The target is an ACT domain-containing protein from Solirubrobacter.

Target sequence: MLLLPPGVAPSSVTRLSVQVLDQPGVLLRVLGICQRRGARVLAMTYAADRIELAVSADERHLNLLRGRLEGAVDVLGVVAR

Starting antibody Fv, numbered sequentially along each chain: VH: QVQLVQSGAEVKKPGSSVKVSCKASGGPIIDLNISWVRQAPGQGLEWMGWIITSSGKTNYAQKFQGRVIITADESSNTAYMELNSLKSEDTAVYYCAKMHFVEIGSSPSGYASLINIWGQGTMVTVSS VL: DIVLTQTPLSLPVSLGDQASISCRSSQSLLNSDGNTFLHWYLQKPGQSPKLLIYKVSKRLSGVPDRFSGSGSGTDFTLKISRVEAEDLGVYFCSQGTDANQVTFGAGTKLELK

Here is the predicted structure of the unmutated complex.
């Protein structure tokens, strides 16, 4: 169950599935990109070569985030759910 | 980092079957998708099929359909490839490898792929 | 099936040379999302293949920057800016445009003159 901070509506949460190569540093790289692009990471799991994210960000930051994640080292693809 | 360790070399007679094992270490096999690829002596690489270990779903290259069976066993952390009705042209090194699926909406399967980490290979020799 | 044709099949070099290997696909590998799943492997004698470049041009972590991949559609190239002894072996291109139809090129042997 995802507990949301005050002021974060359930409809404002975007779920991203980031397919990765399991190389040293990929998790920190993905999370660092989220931070630098103004995305609030509400939940994260990493297993089976996937980083599953629940993020809160406005639409502009979210669009930029997806593009940066797609281009990141060891990232194979990003899918919004 | 996951590593894949395969069973030892085998010598088989035509008409028999072989079952090659592929044991995962450094992580559970249920988190992996495994592809099998073979290489005849002095030849290139030939994809045989894959398994999604979490569901047991498989897909086989048309050339091997009906002769190959790919399975996985979570309790032993091992995937297997069985090739039946062996012929001399099946003499090859057989590799298991970790396969990544990437969702692509336009692909017939819904996925594109990348094969990355390979096992050390298992030589299977088929001779009379 | 998608056929990958590599040229040359044998590439003799001196250490320090630039090397260039071509992979041509029988049909376009461009996906609708703009991605291309064309990959390059090196197989050293007695070893299994090792991934070098994925999705045309992305280097796997730990692969030296003297390796570069390029191309689009049907024509792809792997370049090695300065060949070192550890680079010798057989290079394969591979495509995984659809996960149910994986194919490989025949290989290019990079060897000393």
């Amino acid at each position: 169950m995802l507990l949301l901070p005050p002021g974060v509506a359930p409809s404002s949460v975007t779920r991203l599935s980031v397919q990765v190569l399991d190389q040293p540093g990929v998790l920190l790289r993905v999370l660092g990109i989220c931070q630098r692009r103004g995305a609030r990471v509400l939940a994260m799991t990493y297993a089976a070569d996937r980083i599953e994210l629940a993020v809160s960000a406005d639409e502009r930051h979210l669009n930029l985030l997806r593009g940066r994640l797609e281009g990141a080292v060891d990232v194979l693809g990003v899918v919004a759910r | 980092q996951v590593q894949l360790v395969q069973s030892g070399a085998e010598v088989k007679k035509p008409g028999s079957s072989v079952k090659v094992s592929c044991k995962a270490s450094g992580g559970p096999i249920i988190d992996l998708n495994i592809s099998w690829v073979r290489q005849a002596p002095g030849q290139g690489l030939e994809w045989m099929g894959w398994i999604i270990t979490s569901s047991g779903k498989t897909n086989y290259a048309q050339k091997f359909q009906g002769r190959v069976i790919i399975t996985a066993d979570e309790s032993s952390n091992t995937a297997y490839m069985e090739l039946n009705s062996l012929k001399s042209e099946d003499t090859a090194v057989y590799y298991c490898a970790k396969m990544h699926f990437v969702e692509i909406g336009s692909s017939p399967s819904g996925y594109a792929s990348l094969i990355n980490i390979w096992g050390q290979g298992t030589m299977v020799t088929v001779s009379s | 099936d998608i056929v990958l044709t590599q040229t040359p099949l044998s590439l003799p070099v001196s250490l320090g040379d630039q090397a260039s290997i071509s992979c041509r696909s029988s049909q376009s590998l461009l996906n609708s999302d703009g991605n291309t799943f064309l990959h390059w492997y090196l197989q050293k004698p007695g070893q299994s293949p090792k991934l070098l470049i994925y999705k045309v041009s992305k280097r796997l972590s730990g692969v030296p920057d003297r390796f570069s991949g390029s191309g689009s559609g049907t024509d792809f190239t792997l370049k090695i800016s300065r060949v070192e002894a550890e680079d010798l072996g057989v290079y394969f291109c591979s495509q995984g445009t659809d996960a149910n139809q994986v194919t490989f090129g025949a290989g290019t042997k990079l060897e000393l003159k």

Every structure here, and every gain, loss or tie, is a computed prediction rather than a measurement.

## Candidate 1

Problem: What happens when heavy D31N is combined with light Y54I, K55N and K58W?

Solution: Predicted affinity decreases sharply, and the starting design remains the parent sequence. In the parent, heavy D31 rests against target A48, while light Y54, K55 and K58 hydrogen-bond to the target backbone between E70 and L76. The candidate cannot be placed reliably. Losing these bonds together is a plausible cause, but no mutation can be singled out.

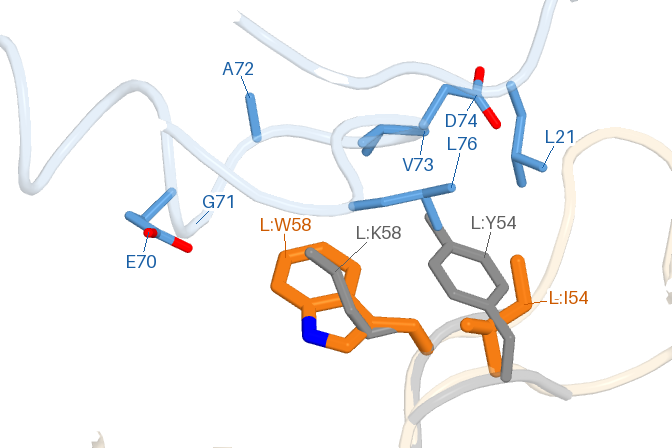
Light K58W and Y54I are overlaid on the parent pose near target L21, E70, D74 and L76, with old side chains gray, new ones orange and target residues blue. These views use one predicted model apiece and draw its polar contacts as dashes; a bond that most other predictions lack is treated as absent in the text.

## Candidate 2

Problem: How do heavy D31W and V102E fare together with light L60Q and S61Q?

Solution: The candidate underperforms badly in silico and is dropped. Heavy V102, in CDR-H3, originally packs against target L76. In CDR-L2, light L60 grazes target L21, Q23 and D74, and light S61 hydrogen-bonds to that aspartate. No dependable pose remains. A charged glutamate beside leucine may be costly, though the other mutations could also contribute.

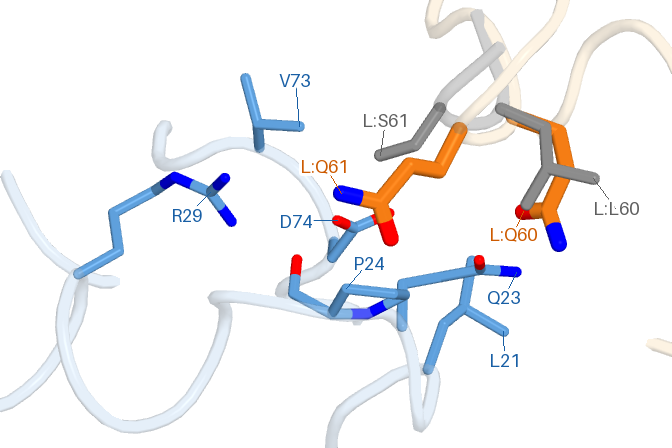
Light S61Q and L60Q are overlaid on the parent pose near target L21, Q23 and D74.

## Candidate 3

Problem: What does light K55L, in CDR-L2, do on its own?

Solution: Predicted affinity decreases, so the lysine stays. Its amine donates a hydrogen bond to the backbone of target L76, which leucine's side chain cannot do. The antibody adopts a different pose, with light L55 only brushing target L21, suggesting that the bond helps set its orientation.

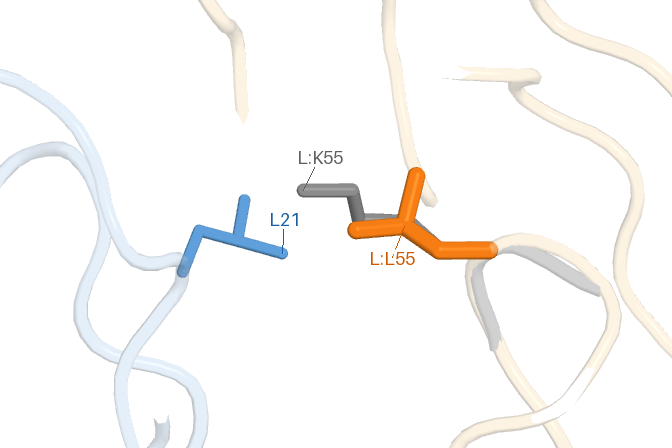
Light K55L is shown near target L21, with the parent overlaid on the new pose.

## Candidate 4

Problem: Does heavy G105S, in CDR-H3, make a difference?

Solution: Predicted affinity is essentially unchanged, and the mutation is not adopted. Neither glycine nor serine touches the target consistently. Nearby heavy E103 stops packing against target V79, at no apparent cost.

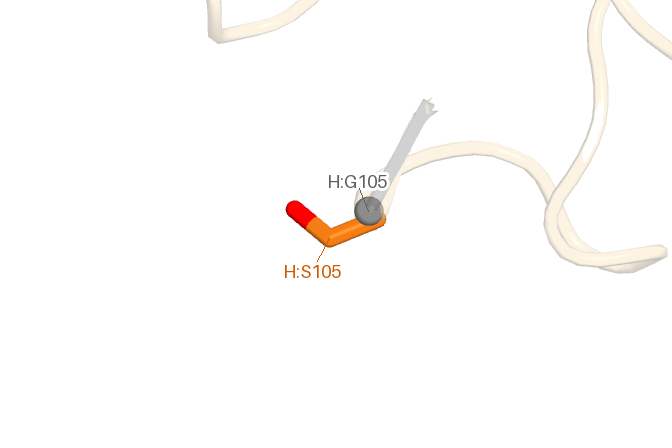
Heavy G105S is shown with no target residue close enough to draw.

## Candidate 5

Problem: What follows from heavy H100S, in CDR-H3?

Solution: A large decrease in predicted affinity rules it out. The histidine ring lies against target L21, D49 and L76, and with serine no convincing pose emerges. Serine is probably too small to fill this partly hydrophobic, partly polar site.

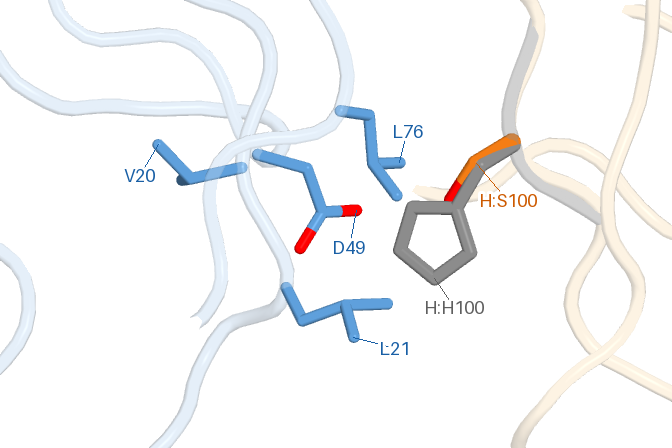
Heavy H100S is overlaid on the parent pose near target V20, L21, D49 and L76.

## Candidate 6

Problem: How does light F37L, in CDR-L1, compare with the parent sequence?

Solution: It underperforms in silico and is set aside. The phenylalanine makes only glancing contact with target L76, yet the leucine version has no reliable pose. So light a contact hardly explains the result; the ring may support neighboring loops.

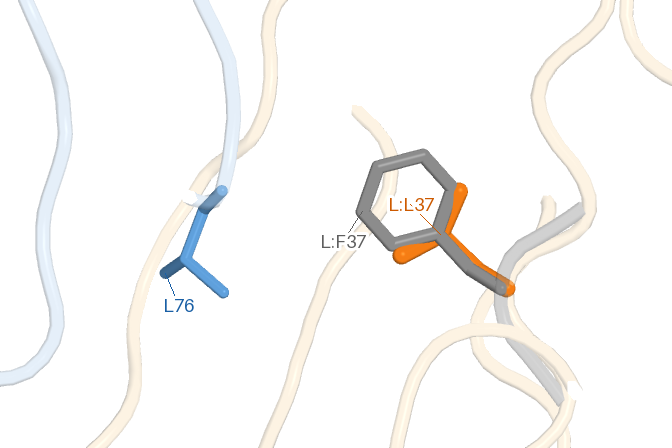
Light F37L is overlaid on the parent pose near target L76.

## Candidate 7

Problem: What is the effect of light D33N, also in CDR-L1?

Solution: Predicted affinity increases, and this candidate becomes the parent sequence. Neither side chain has a steady target contact, so contacts do not explain the gain. Removing a negative charge might ease longer-range repulsion from acidic target residues such as E70.

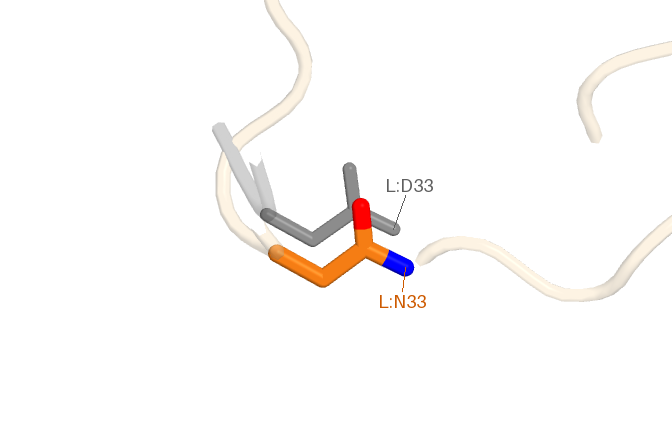
Light D33N is shown without any target residue in drawing range.

## Candidate 8

Problem: What happens with the framework mutation light Y54R?

Solution: It falls far behind the parent sequence in silico and is discarded. Tyrosine packs against target L21 and L76 and hydrogen-bonds to the backbone of D74. Arginine still touches L76, but leaves L21 and bonds to the V75 backbone instead. Light K58 also loses its bonds to the backbone of target E70, A72 and V75. A flexible, charged chain appears to replace the ring poorly and to unsettle its neighbor.

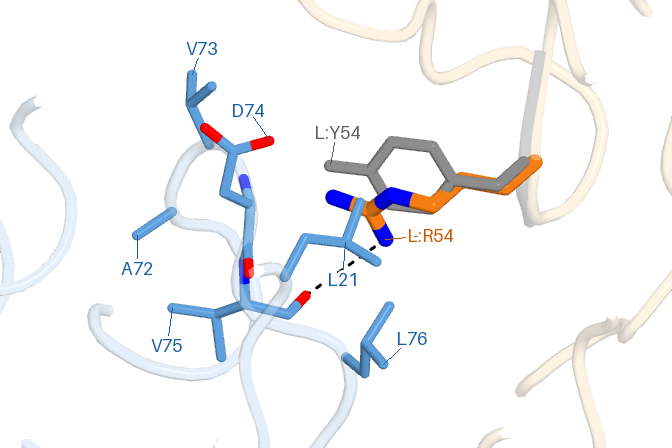
Light Y54R is shown with target L21, A72, D74, V75 and L76.

## Candidate 9

Problem: How does light N35F, in CDR-L1, perform?

Solution: It roughly ties in silico, so the parent sequence stands. Asparagine hydrogen-bonds to target E70, whereas phenylalanine packs against it. The two interactions seem to be worth about the same here.

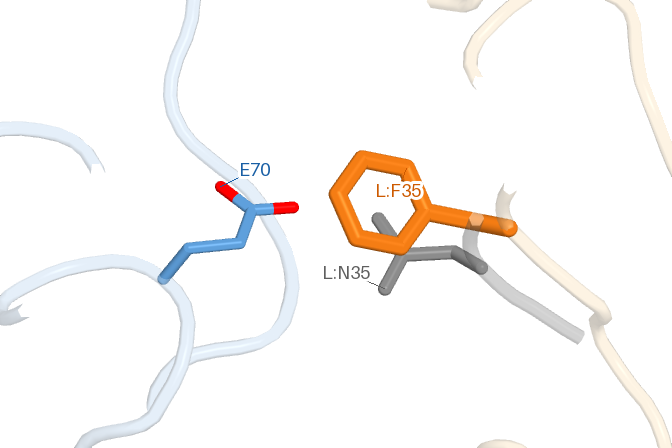
Light N35F is shown beside target E70.

## Candidate 10

Problem: What comes of light L60F, in CDR-L2?

Solution: The candidate outperforms in silico and is the new parent sequence, retaining light D33N. Leucine only skims target L21 and Q23, while phenylalanine packs against both. Light S61 now packs against target Q23 as well. The broader ring probably fills space that leucine leaves open.

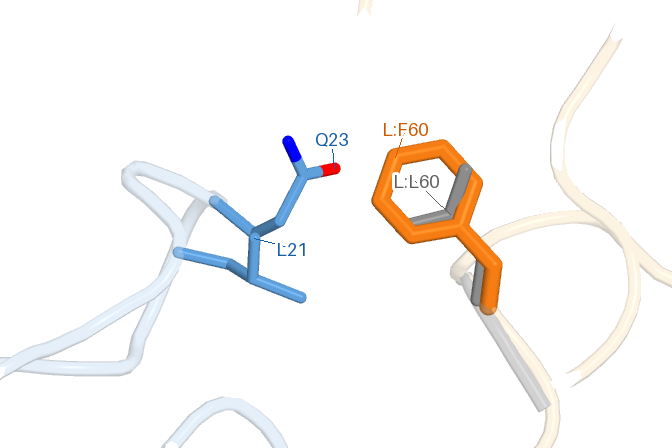
Light L60F is shown with target L21 and Q23.

## Candidate 11

Problem: What is the net effect of heavy D31F and H100N with light K58N and S61H?

Solution: Predicted affinity holds about level, and none is carried forward. Heavy F31 keeps the contact with target A48. Heavy N100 no longer packs against target L21, but still meets L76 and hydrogen-bonds to D49 and the V20 backbone. Light N58 gives up the lysine's backbone bonds, while light H61 trades a hydrogen bond with target Q23 for one with D74 and packs against both. Gains may offset losses, but their shares cannot be separated.

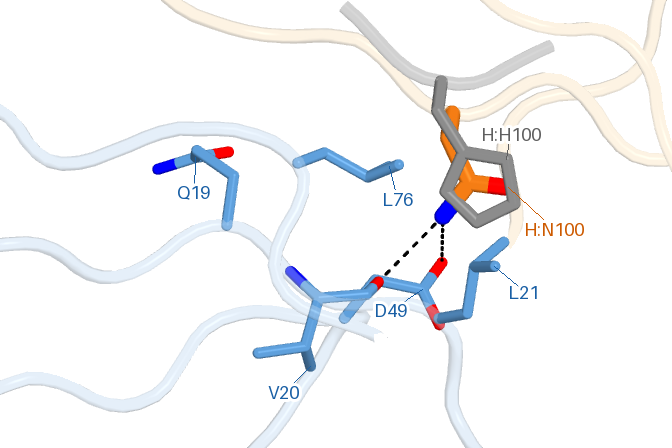
Heavy H100N is shown with target V20, L21, D49 and L76.

## Candidate 12

Problem: Does heavy E103Q, in CDR-H3, change the prediction?

Solution: Yes, predicted affinity decreases, and glutamate is retained. Both side chains pack against target V79, but only glutamate forms a salt bridge with target R81. Because their shapes are so similar, the lost charge is the likely cause.

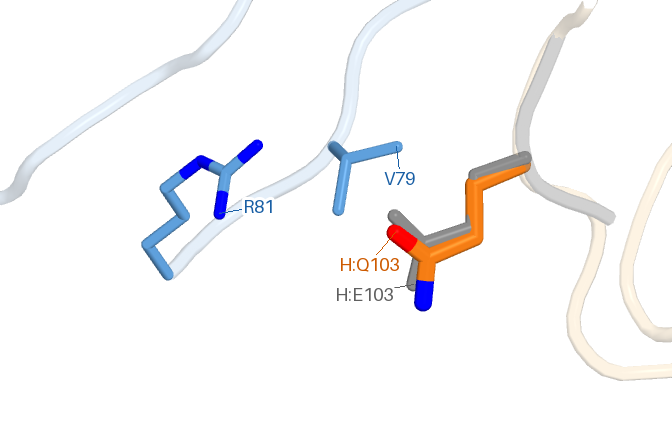
Heavy E103Q is shown with target V79 and R81.

## Candidate 13

Problem: What does heavy F101L do in the same loop?

Solution: The result in silico is about even, leaving the parent sequence in place. Either side chain just grazes target Q19, so the ring seems to add little. Heavy L114 loses its packing against target L21 without an evident penalty.

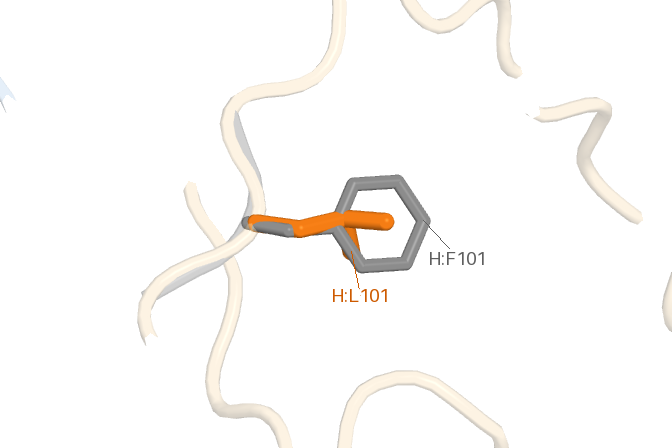
Heavy F101L is shown with no target residue near enough to include.

## Candidate 14

Problem: How do heavy D31G and E103R behave alongside light Y54E and F60L?

Solution: Predicted affinity decreases steeply, and all are rejected. The pose changes: heavy R103 pairs with target D74, replacing the glutamate's bridge to R81, and heavy G31 has only faint contacts. Light E54 and L60 lose the hold that their aromatic predecessors have on target L21 and its surroundings. The new salt bridge apparently cannot compensate, although blame cannot be assigned to one mutation.

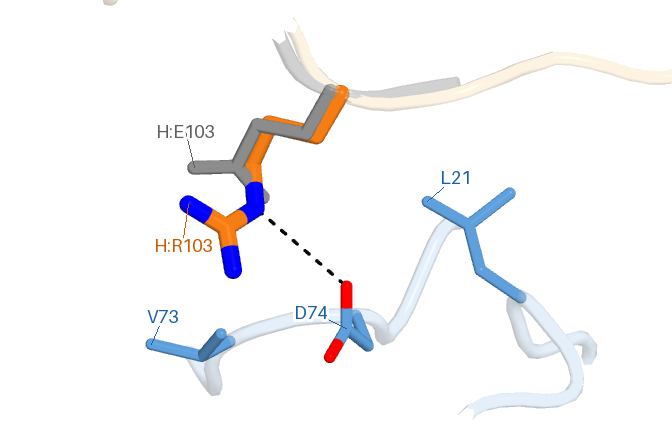
Heavy E103R is shown near target L21, V73 and D74, with the parent overlaid on the new pose.

## Candidate 15

Problem: What results from heavy S54R, in CDR-H2, plus heavy F101L, G105S and S106P?

Solution: Together they outperform in silico, and all enter the parent sequence. Contacts offer little explanation. Heavy R54 and P106 have no steady target partner, heavy L101 still grazes target Q19, and heavy S105 just reaches target V79. Heavy L114 again loses target L21. F101L and G105S are each neutral alone in earlier parents, so the gain may come from the other mutations or from the combination, perhaps through proline stiffening CDR-H3.

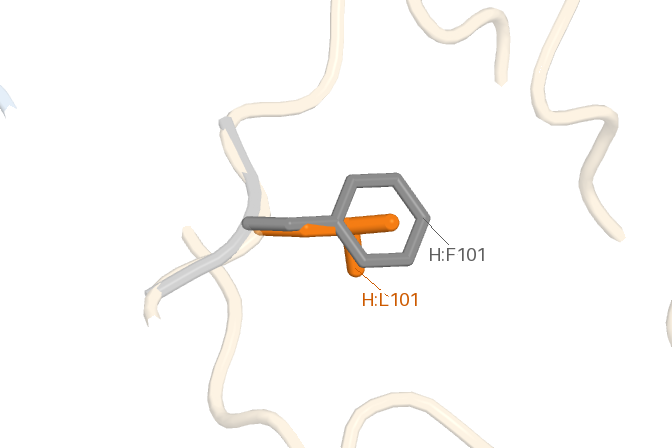
Heavy F101L is shown with no target residue within drawing distance.

## Candidate 16

Problem: How does light Y54I fare as a single mutation?

Solution: It underperforms in silico and is not kept. Isoleucine only brushes target L21 and L76 and cannot make the bond to the D74 backbone. Light K55 stops packing against target L76, and light K58 swaps a backbone bond with target V75 for one with G71. Hydrophobicity alone seems insufficient without tyrosine's reach and hydroxyl.

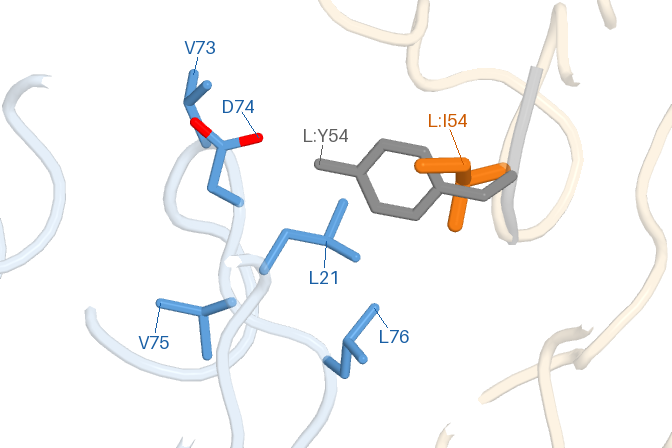
Light Y54I is shown with target L21, D74, V75 and L76.

## Candidate 17

Problem: What happens with heavy H100R?

Solution: Predicted affinity decreases greatly, so histidine stays. Arginine hydrogen-bonds to the backbone of target V20 and D49 and packs against D49 and L76, but loses L21. Asparagine also loses L21 in the neutral candidate 11, so that alone may not be the reason. With serine faring badly too, the site seems to favor a medium-sized residue, and arginine may be too long or too highly charged.

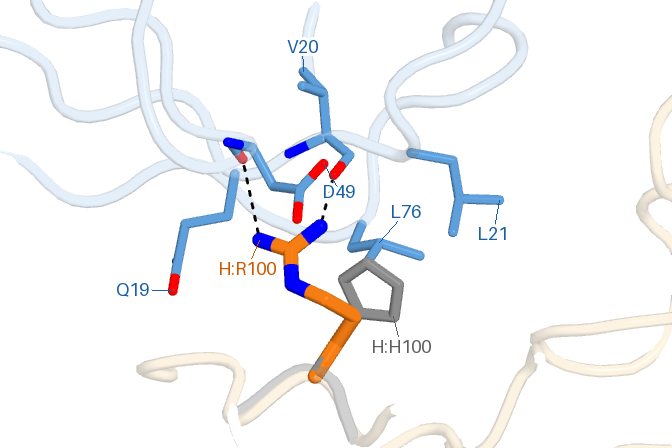
Heavy H100R is shown with target V20, L21, D49 and L76.

## Candidate 18

Problem: What is the outcome of light Y54F?

Solution: The candidate underperforms in silico, and tyrosine remains. Phenylalanine preserves the packing against target L21 and L76 but lacks the hydroxyl that bonds to the D74 backbone. This close comparison suggests that the hydrogen bond itself matters.

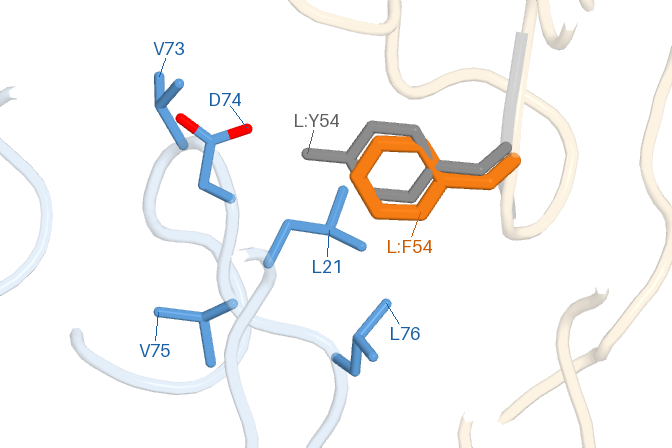
Light Y54F is shown with target L21, D74, V75 and L76.

## What the predictions favor

The best design is candidate 15, carrying light D33N and L60F and heavy S54R, F101L, G105S and S106P. It far outperforms the starting design in silico, with moderate confidence in its modelled interface.

Final sequence: VH: QVQLVQSGAEVKKPGSSVKVSCKASGGPIIDLNISWVRQAPGQGLEWMGWIITRSGKTNYAQKFQGRVIITADESSNTAYMELNSLKSEDTAVYYCAKMHLVEISPSPSGYASLINIWGQGTMVTVSS VL: DIVLTQTPLSLPVSLGDQASISCRSSQSLLNSNGNTFLHWYLQKPGQSPKLLIYKVSKRFSGVPDRFSGSGSGTDFTLKISRVEAEDLGVYFCSQGTDANQVTFGAGTKLELK

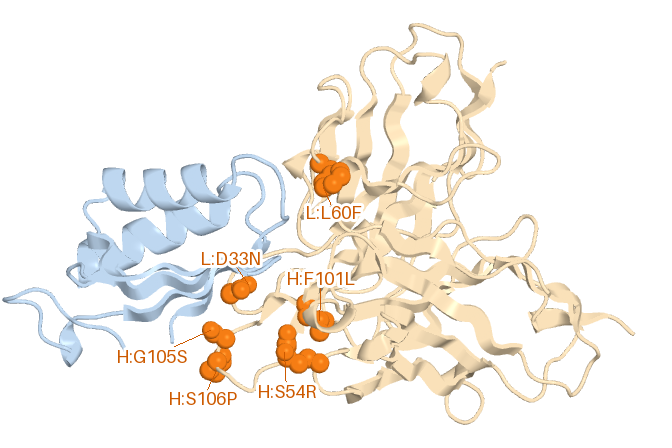
The final complex is shown with the target pale blue, the antibody pale orange and side chains that differ from the start as orange spheres.

The predictions favor covering target L21 and L76 while hydrogen-bonding to the adjacent backbone. Light Y54 does both, and no tested replacement matches it. Light F60 adds aromatic packing against target L21 and Q23. Heavy 100 suits a medium-sized polar residue: histidine, or possibly asparagine, which is tested only in combination. Heavy V102 and L114 complete the hydrophobic cover of target L76.

Around this core, the models favor lysine at light 55, bonding to the target L76 backbone and pairing with E70, and glutamate at heavy 103, facing target R81. Heavy K98 pairs with target D49, though it is never varied. Light K58 supplies further backbone bonds, but its loss is tolerated in one combination. Light 33 does better with asparagine than aspartate, while light 35 and heavy 101 and 105 accept the alternatives tried.

The changes to avoid, on these predictions, are removing the ring or hydroxyl at light 54, placing serine or arginine at heavy 100, neutralizing heavy E103, and putting leucine at light 37 or 55.